Engineer: What kind of surface does this minibinder have to cover on the DUF4298 domain-containing protein from Jeotgalibaca dankookensis?

Analyst: A mostly helical one, mixing nonpolar side chains with polar and charged ones and extending to the target's C-terminal tail. Every structure and binding effect here, however plausible, is computed rather than measured.

Engineer: The target sequence is: MDALERVKRMQGKLTQAQKTLDNFENYLKKFESEQTNIHSLIDYYGQDEWHQDRQIFNDPVLGEDPVNDLLIDNHQLTIKMLEIATKIIKNNRE

The starting binder, 63 residues long, is: MTVEEKIELLSGVAAEIRREEEEEIKKGGPYAEMIIERLREAQEIVYRTIREIREEDRERRRQ

Predicted structure:
């Protein structure tokens, strides 16, 4: 592999890595802001108004499964992010 | 990062999570038990990583 080809390959890797990080940062901001909506769902789910509303309506938010599944997914994703972050820190090269 | 720098960084993360746990214990809201359990789970992940770093460092020093 000549030097020009090597430099172009490494530049490609740099560009792709930066794009991935920028996109992930944007989704992290969205994930953080979404916690407000999730907290609202927690405050509603299984409380008096949730019980009252499900006597009248049948929207998915009034089912036991959709909200509960979302809360489980949110927790599992949060833990996965921590696992990935701690592993990256552990494997950091000096 | 040196071994010491990694441990310092991760210890700081664990300490912040512990402060959040202590605040939830004092608050005692309707979801406190669940939130405390989740914060303890997060702390354990960090503590486990610190232990692994120390074990790997100890093994490296033996060689």

What happens with K6S, in the binder's first helix?

Analyst: The starting design has no reliable placement on the target, so Lys6 has no contacts to assign. With serine, the candidate is less likely to bind, by the model. Its placement is also uncertain, leaving the decline unexplained.

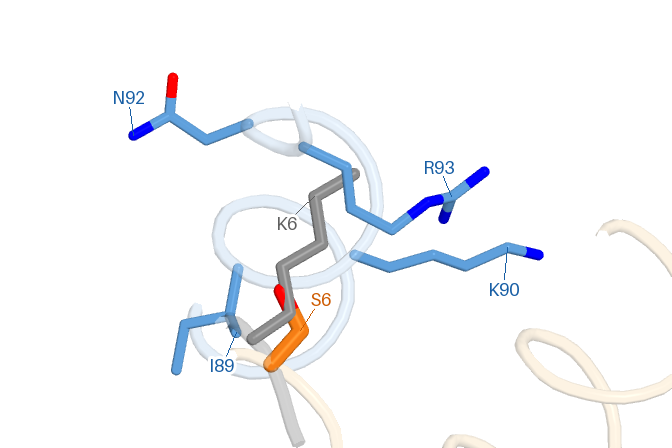
K6S, with the old side chain in gray, the new one in orange, and target residues Ile89, Lys90, Asn92 and Arg93 in blue. Only one of the repeated predictions is pictured each time, with dashes for its possible hydrogen bonds; a bond that most other predictions lack is treated as absent in the text.

Engineer: And Y31F, in the second helix?

Analyst: Removing the tyrosine's hydroxyl leaves the predicted chance of binding about the same. Neither ring has dependable partners.

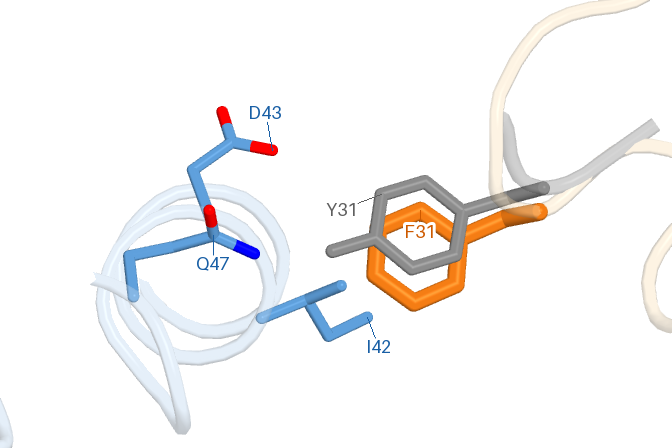
Y31F, with target residues Ile42, Asp43 and Gln47.

Engineer: What does V3I do, near the start of the first helix?

Analyst: It adds a carbon to a branched side chain. The model finds binding about as likely as before and still cannot place the binder.

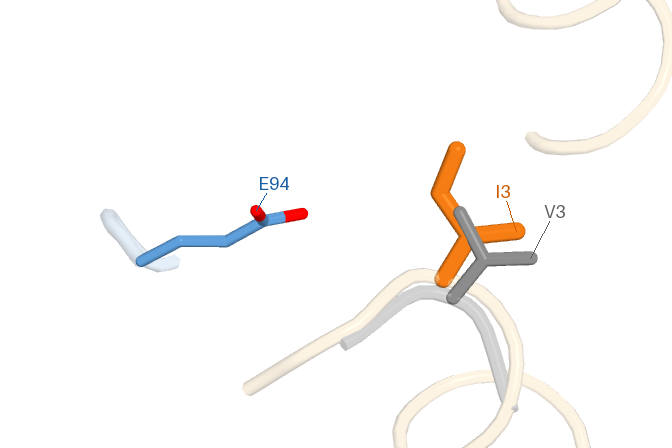
V3I, with the target's Glu94.

Engineer: E56L trades an acid on the second helix for a nonpolar group. How does it fare?

Analyst: Binding is no more or less likely, by the model, and the binder's position stays unresolved.

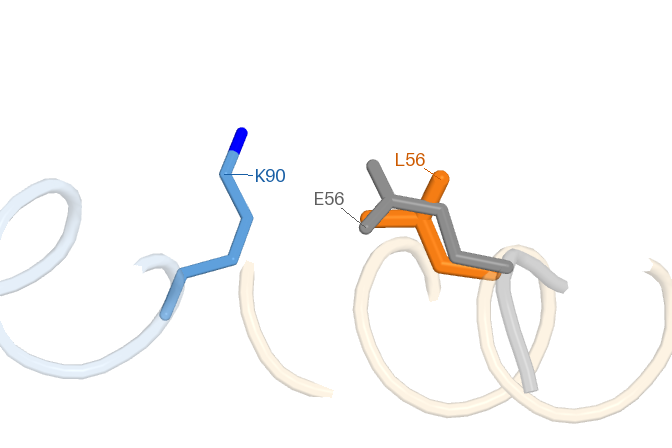
E56L, with the target's Lys90.

Engineer: What about E56D, which keeps the charge on a shorter side chain?

Analyst: Again the predicted likelihood hardly moves, and no trustworthy interface appears.

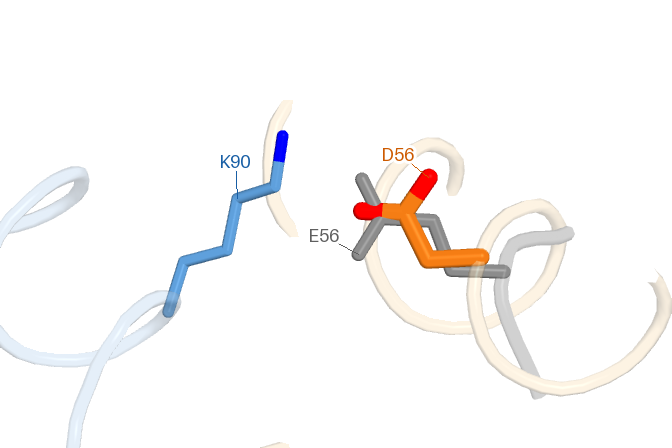
E56D, with the target's Lys90.

Engineer: And I45K, putting a charge midway along the second helix?

Analyst: The model rates this candidate less likely to bind. Losing a nonpolar side chain might hurt the fold or an interface, but there are no reliable contacts to tell which.

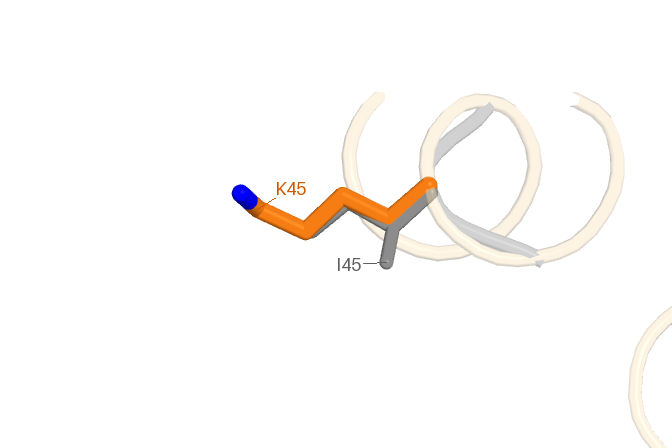
I45K, with the old binder laid onto the new pose and no target residue close enough to draw.

Engineer: How does E56W do, with a large aromatic ring in place of the glutamate?

Analyst: It is about as likely to bind as the start, by the model. Like leucine and aspartate, tryptophan leaves the docking uncertain.

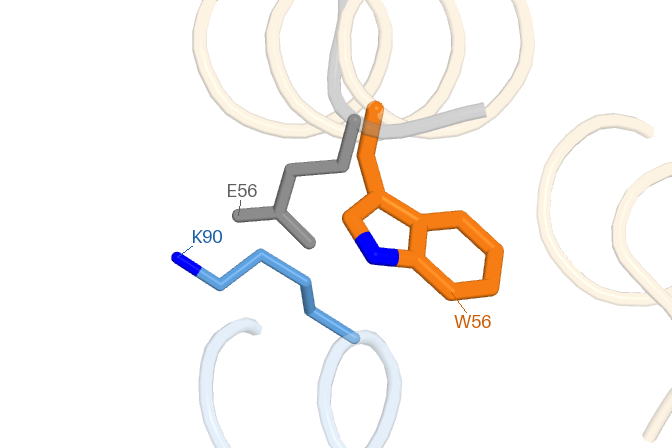
E56W, with the target's Lys90.

Engineer: Back on the first helix, what comes of K6I?

Analyst: Predicted binding becomes less likely. Since both serine and isoleucine fall short, lysine's length or charge may matter, though neither candidate offers a settled pose to confirm it.

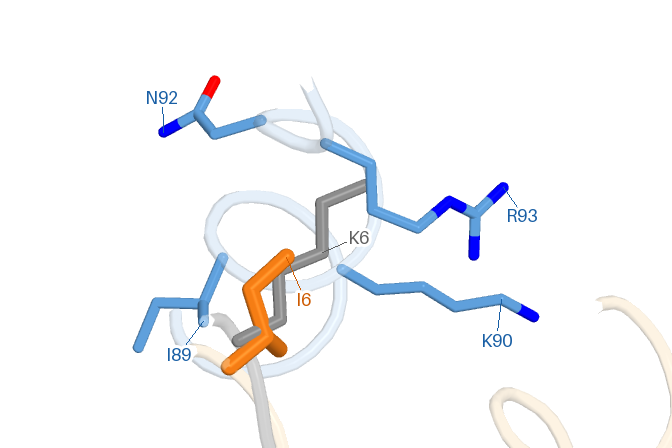
K6I, with target residues Ile89, Lys90, Asn92 and Arg93.

Engineer: And T49H, on the second helix?

Analyst: A ring in place of the small threonine makes the design less likely to bind, by the model. No firm contacts explain why, and the starting design remains the running best.

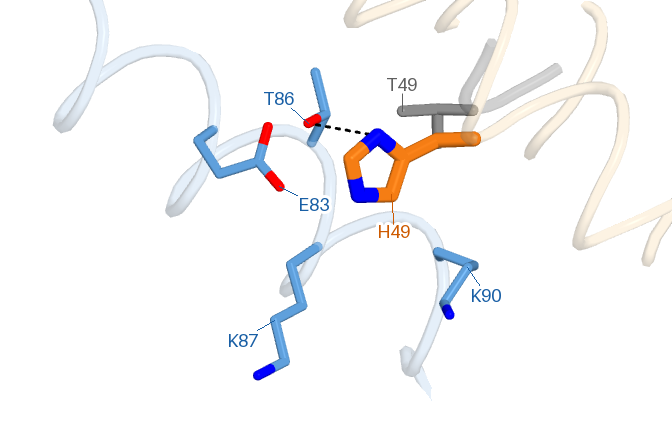
T49H, with target residues Glu83, Thr86, Lys87 and Lys90.

Engineer: R38F exchanges a flexible, charged side chain on the second helix for an aromatic one. What follows?

Analyst: Arg38 has no assignable partners. With phenylalanine, the candidate is far more likely to bind, by the model, and becomes the running best. The binder now takes a defined position, with Phe38 against the target's His75. A flat, nonpolar ring probably suits the histidine and its hydrophobic surroundings, where an arginine would be costly to bury.

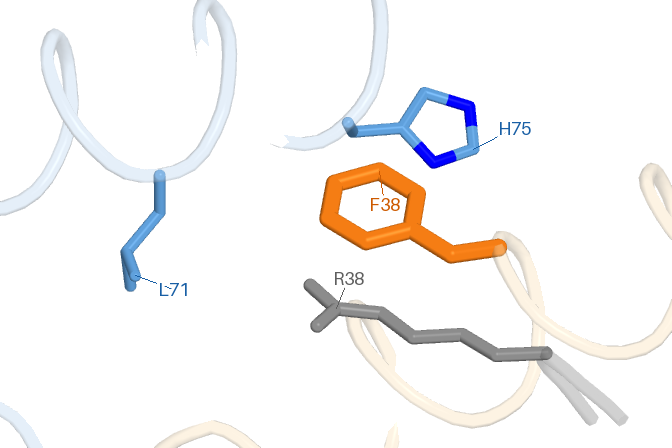
R38F, with target residues Leu71 and His75.

Engineer: With Phe38 carried forward, what does T49Q do?

Analyst: The binder's Thr49 rests against the target's Thr86. Glutamine there makes binding far less likely in the prediction. It still meets Thr86, as the binder's Leu10 now does too, so the contacts alone don't explain the drop. Together with T49H, it suggests that this position has little room for a larger side chain.

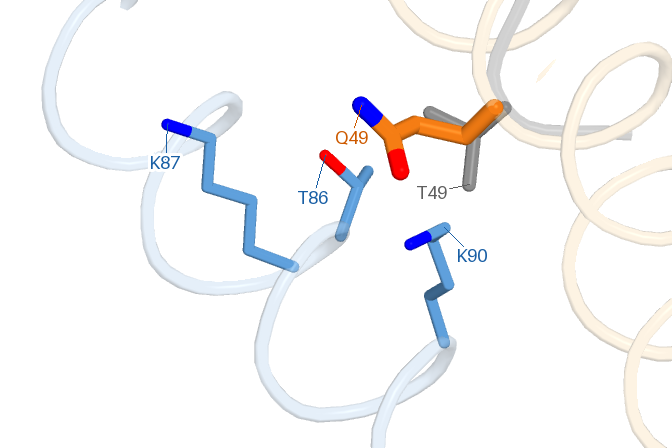
T49Q, with target residues Thr86, Lys87 and Lys90.

Engineer: What about Y31V?

Analyst: The binder's Tyr31 now sits in a hydrophobic patch formed by the target's Ile42, Tyr45, Val67 and Leu71. By the model, the valine candidate is less likely to bind. Val31 only grazes Ile42 and Tyr45, and a salt bridge from the binder's Glu52 to the target's Lys90 disappears. Valine seems too short to fill the patch.

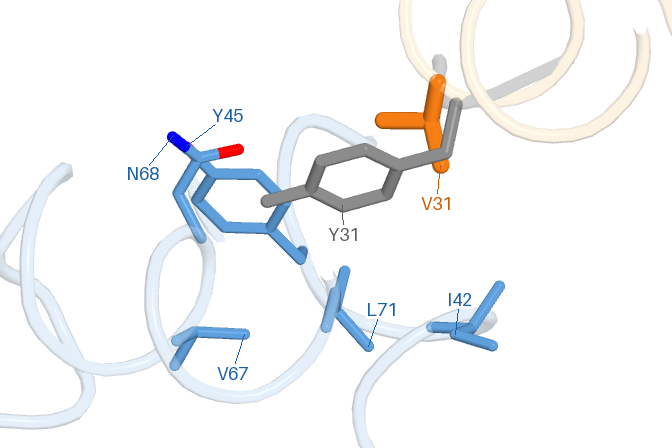
Y31V, with target residues Ile42, Tyr45, Val67, Asn68 and Leu71.

Engineer: And Y31F, replacing that same tyrosine in the design that carries Phe38?

Analyst: This candidate is more likely to bind, by the model, so R38F+Y31F is the new running best. Phe31 keeps the tyrosine's partners and also touches the target's Asn68. The patch probably prefers a ring without a hydroxyl to accommodate. The same replacement makes little difference in the starting design, which suggests that it pays off only once the binder is seated.

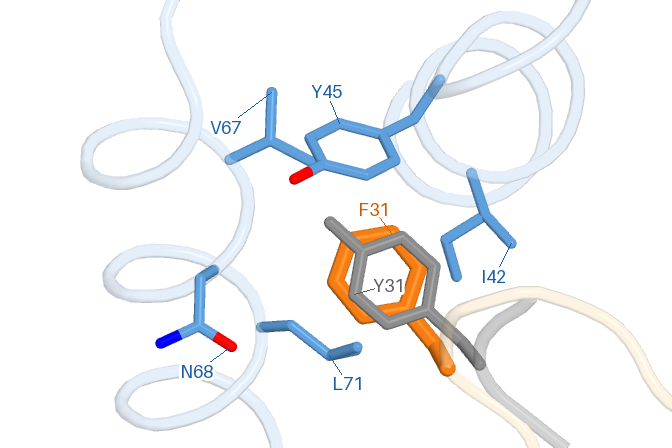
Y31F, with target residues Ile42, Tyr45, Val67, Asn68 and Leu71.

Engineer: What does M1N do, in the loop at the binder's N-terminus?

Analyst: Met1 lies against the target's Asn92 and hydrogen-bonds to it through the backbone. Asparagine leaves the design less likely to bind, by the model. Asn1 instead forms a hydrogen bond between its backbone and that of the target's Arg93, while the binder's Met34 loses touch with the target's Ile72. The new bond apparently does not make up for methionine's packing.

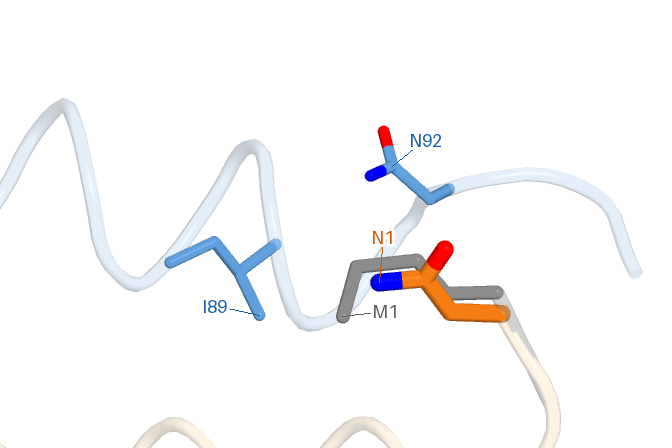
M1N, with target residues Ile89 and Asn92.

Engineer: How about F38L?

Analyst: This replaces the ring lying on the target's His75 with a branched nonpolar group. The model makes the candidate far less likely to bind. Leu38 still touches His75 and also reaches the target's Ile79, so having more neighbors is no guarantee. With both arginine and leucine well behind phenylalanine, the flat aromatic face is probably what matters.

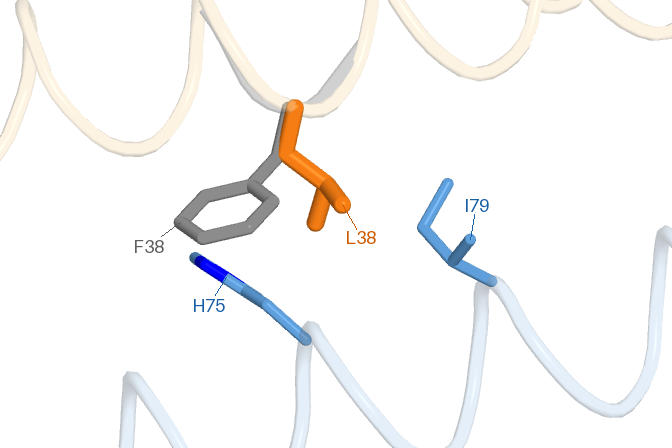
F38L, with target residues His75 and Ile79.

Engineer: And M1S, changing the methionine that holds the target's Asn92?

Analyst: Binding is predicted to be less likely. Ser1 merely brushes the target's Asn92 and Glu94, the hydrogen bond is gone, and the binder's Met34 again parts from the target's Ile72. Both small polar replacements point to a role for methionine's long nonpolar side chain, so Met1 stays.

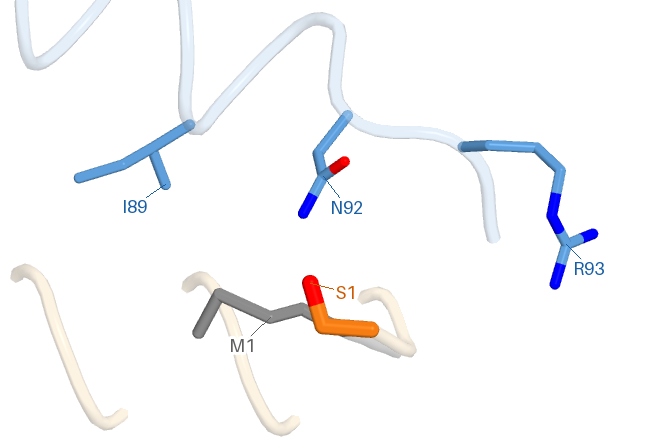
M1S, with target residues Ile89, Asn92 and Arg93.

Engineer: What happens with A42Q, one helical turn from the binder's Phe38?

Analyst: Ala42 only just reaches the target's Ile79 and Leu82. With glutamine, the design is more likely to bind, by the model, and takes over as the running best. Gln42 lies against the target's Thr78 and Leu82. Elsewhere, the binder's Phe38 gains the target's Leu71 and Ile72, and its Ile35 gains the target's Ile42. In exchange, binder residues Met34, Glu41 and Val46 lose contact with target residues Ile72, Ile79 and Leu82, respectively. The longer side chain plausibly fills a gap, though the wider resettling may contribute too.

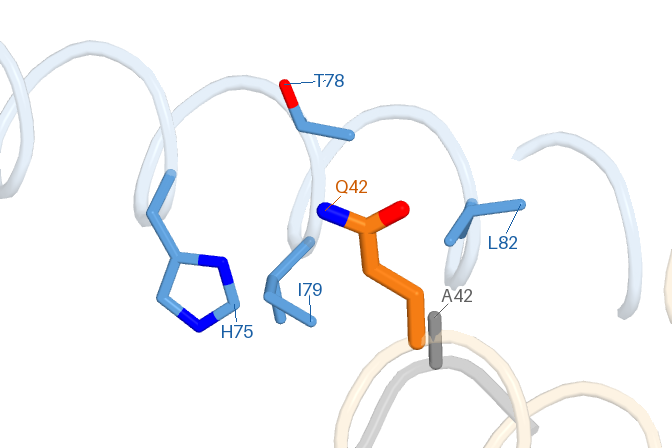
A42Q, with target residues His75, Thr78, Ile79 and Leu82.

Engineer: Keeping Gln42, what does I17L do in the first helix?

Analyst: Ile17 has no lasting contact with the target, and the modelled chance of binding is essentially unchanged. Leu17 finds no steady partner either. A hydrogen bond appears between the binder's Gln42 and the target's His75 without evident benefit, and the replacement is not kept.

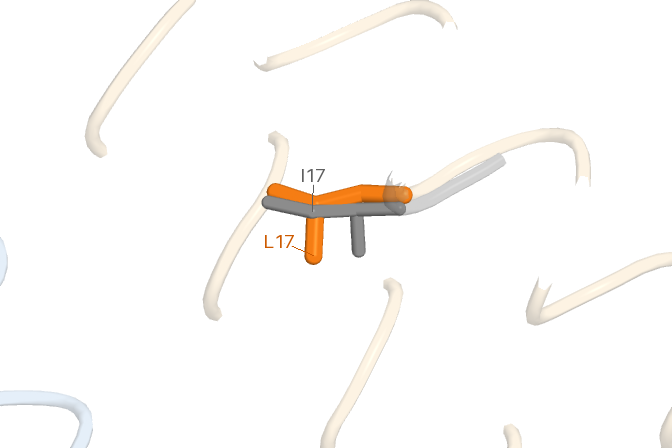
I17L, with no target residue close enough to draw.

Engineer: And I35R, on the second helix?

Analyst: The binder's Ile35 leans on the target's Ile42. By the model, the arginine candidate is about equally likely to bind, so the running best stands. Arg35 keeps that contact, perhaps using its hydrocarbon stem while the charged tip stays in water.

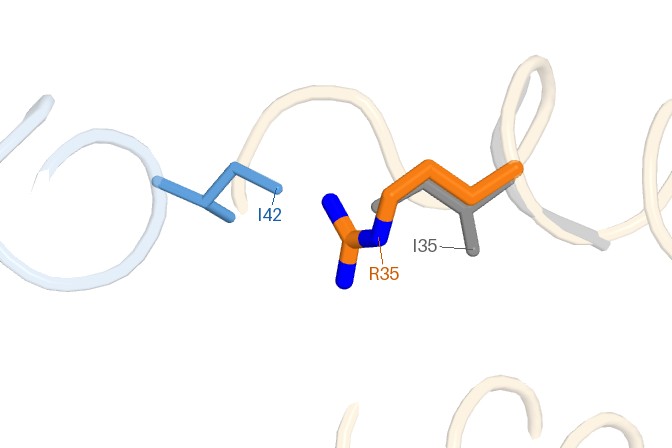
I35R, with the target's Ile42.

Engineer: Which design comes out best overall?

Analyst: R38F+Y31F+A42Q, which has a confidently predicted interface and is far more likely to bind than the start, by the model. Its sequence is: MTVEEKIELLSGVAAEIRREEEEEIKKGGPFAEMIIEFLREQQEIVYRTIREIREEDRERRRQ

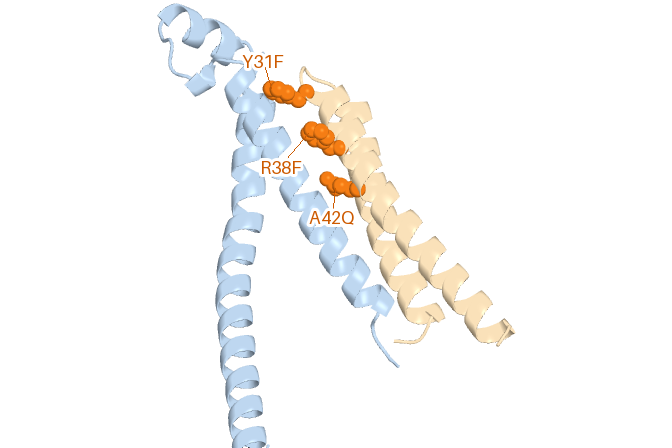
The whole final complex, with the target in pale blue, the binder in pale orange, and the side chains that differ from the start as orange spheres.

Engineer: So what does this target want from a binder?

Analyst: The predictions favor phenylalanine anchors on the binder's second helix. Phe38 matters most, covering the target's Leu71, Ile72 and His75, while Phe31 fills the patch of Ile42, Tyr45, Val67 and Leu71. Further along, they favor glutamine over alanine at binder position 42, reaching the target's Thr78 and Leu82. The binder's nonpolar Ile45 lies over the target's Ile79, Leu82 and Glu83, and its compact Thr49 hydrogen-bonds to the target's Thr86.

Near the target's tail, they favor keeping the binder's long Met1 and Lys6, the lysine hydrogen-bonding to the target's backbone at Lys90 and Asn92. Salt bridges run from the binder's Lys27 to the target's Asp43, and from its Glu52 and Glu56 to the target's Lys90, but their worth is uncertain: only Glu56 is varied, and only before the binder has a settled pose.

The changes they disfavor are arginine or leucine at binder position 38, valine at 31, lysine at 45, larger side chains at 49, and shorter ones at 1 or 6.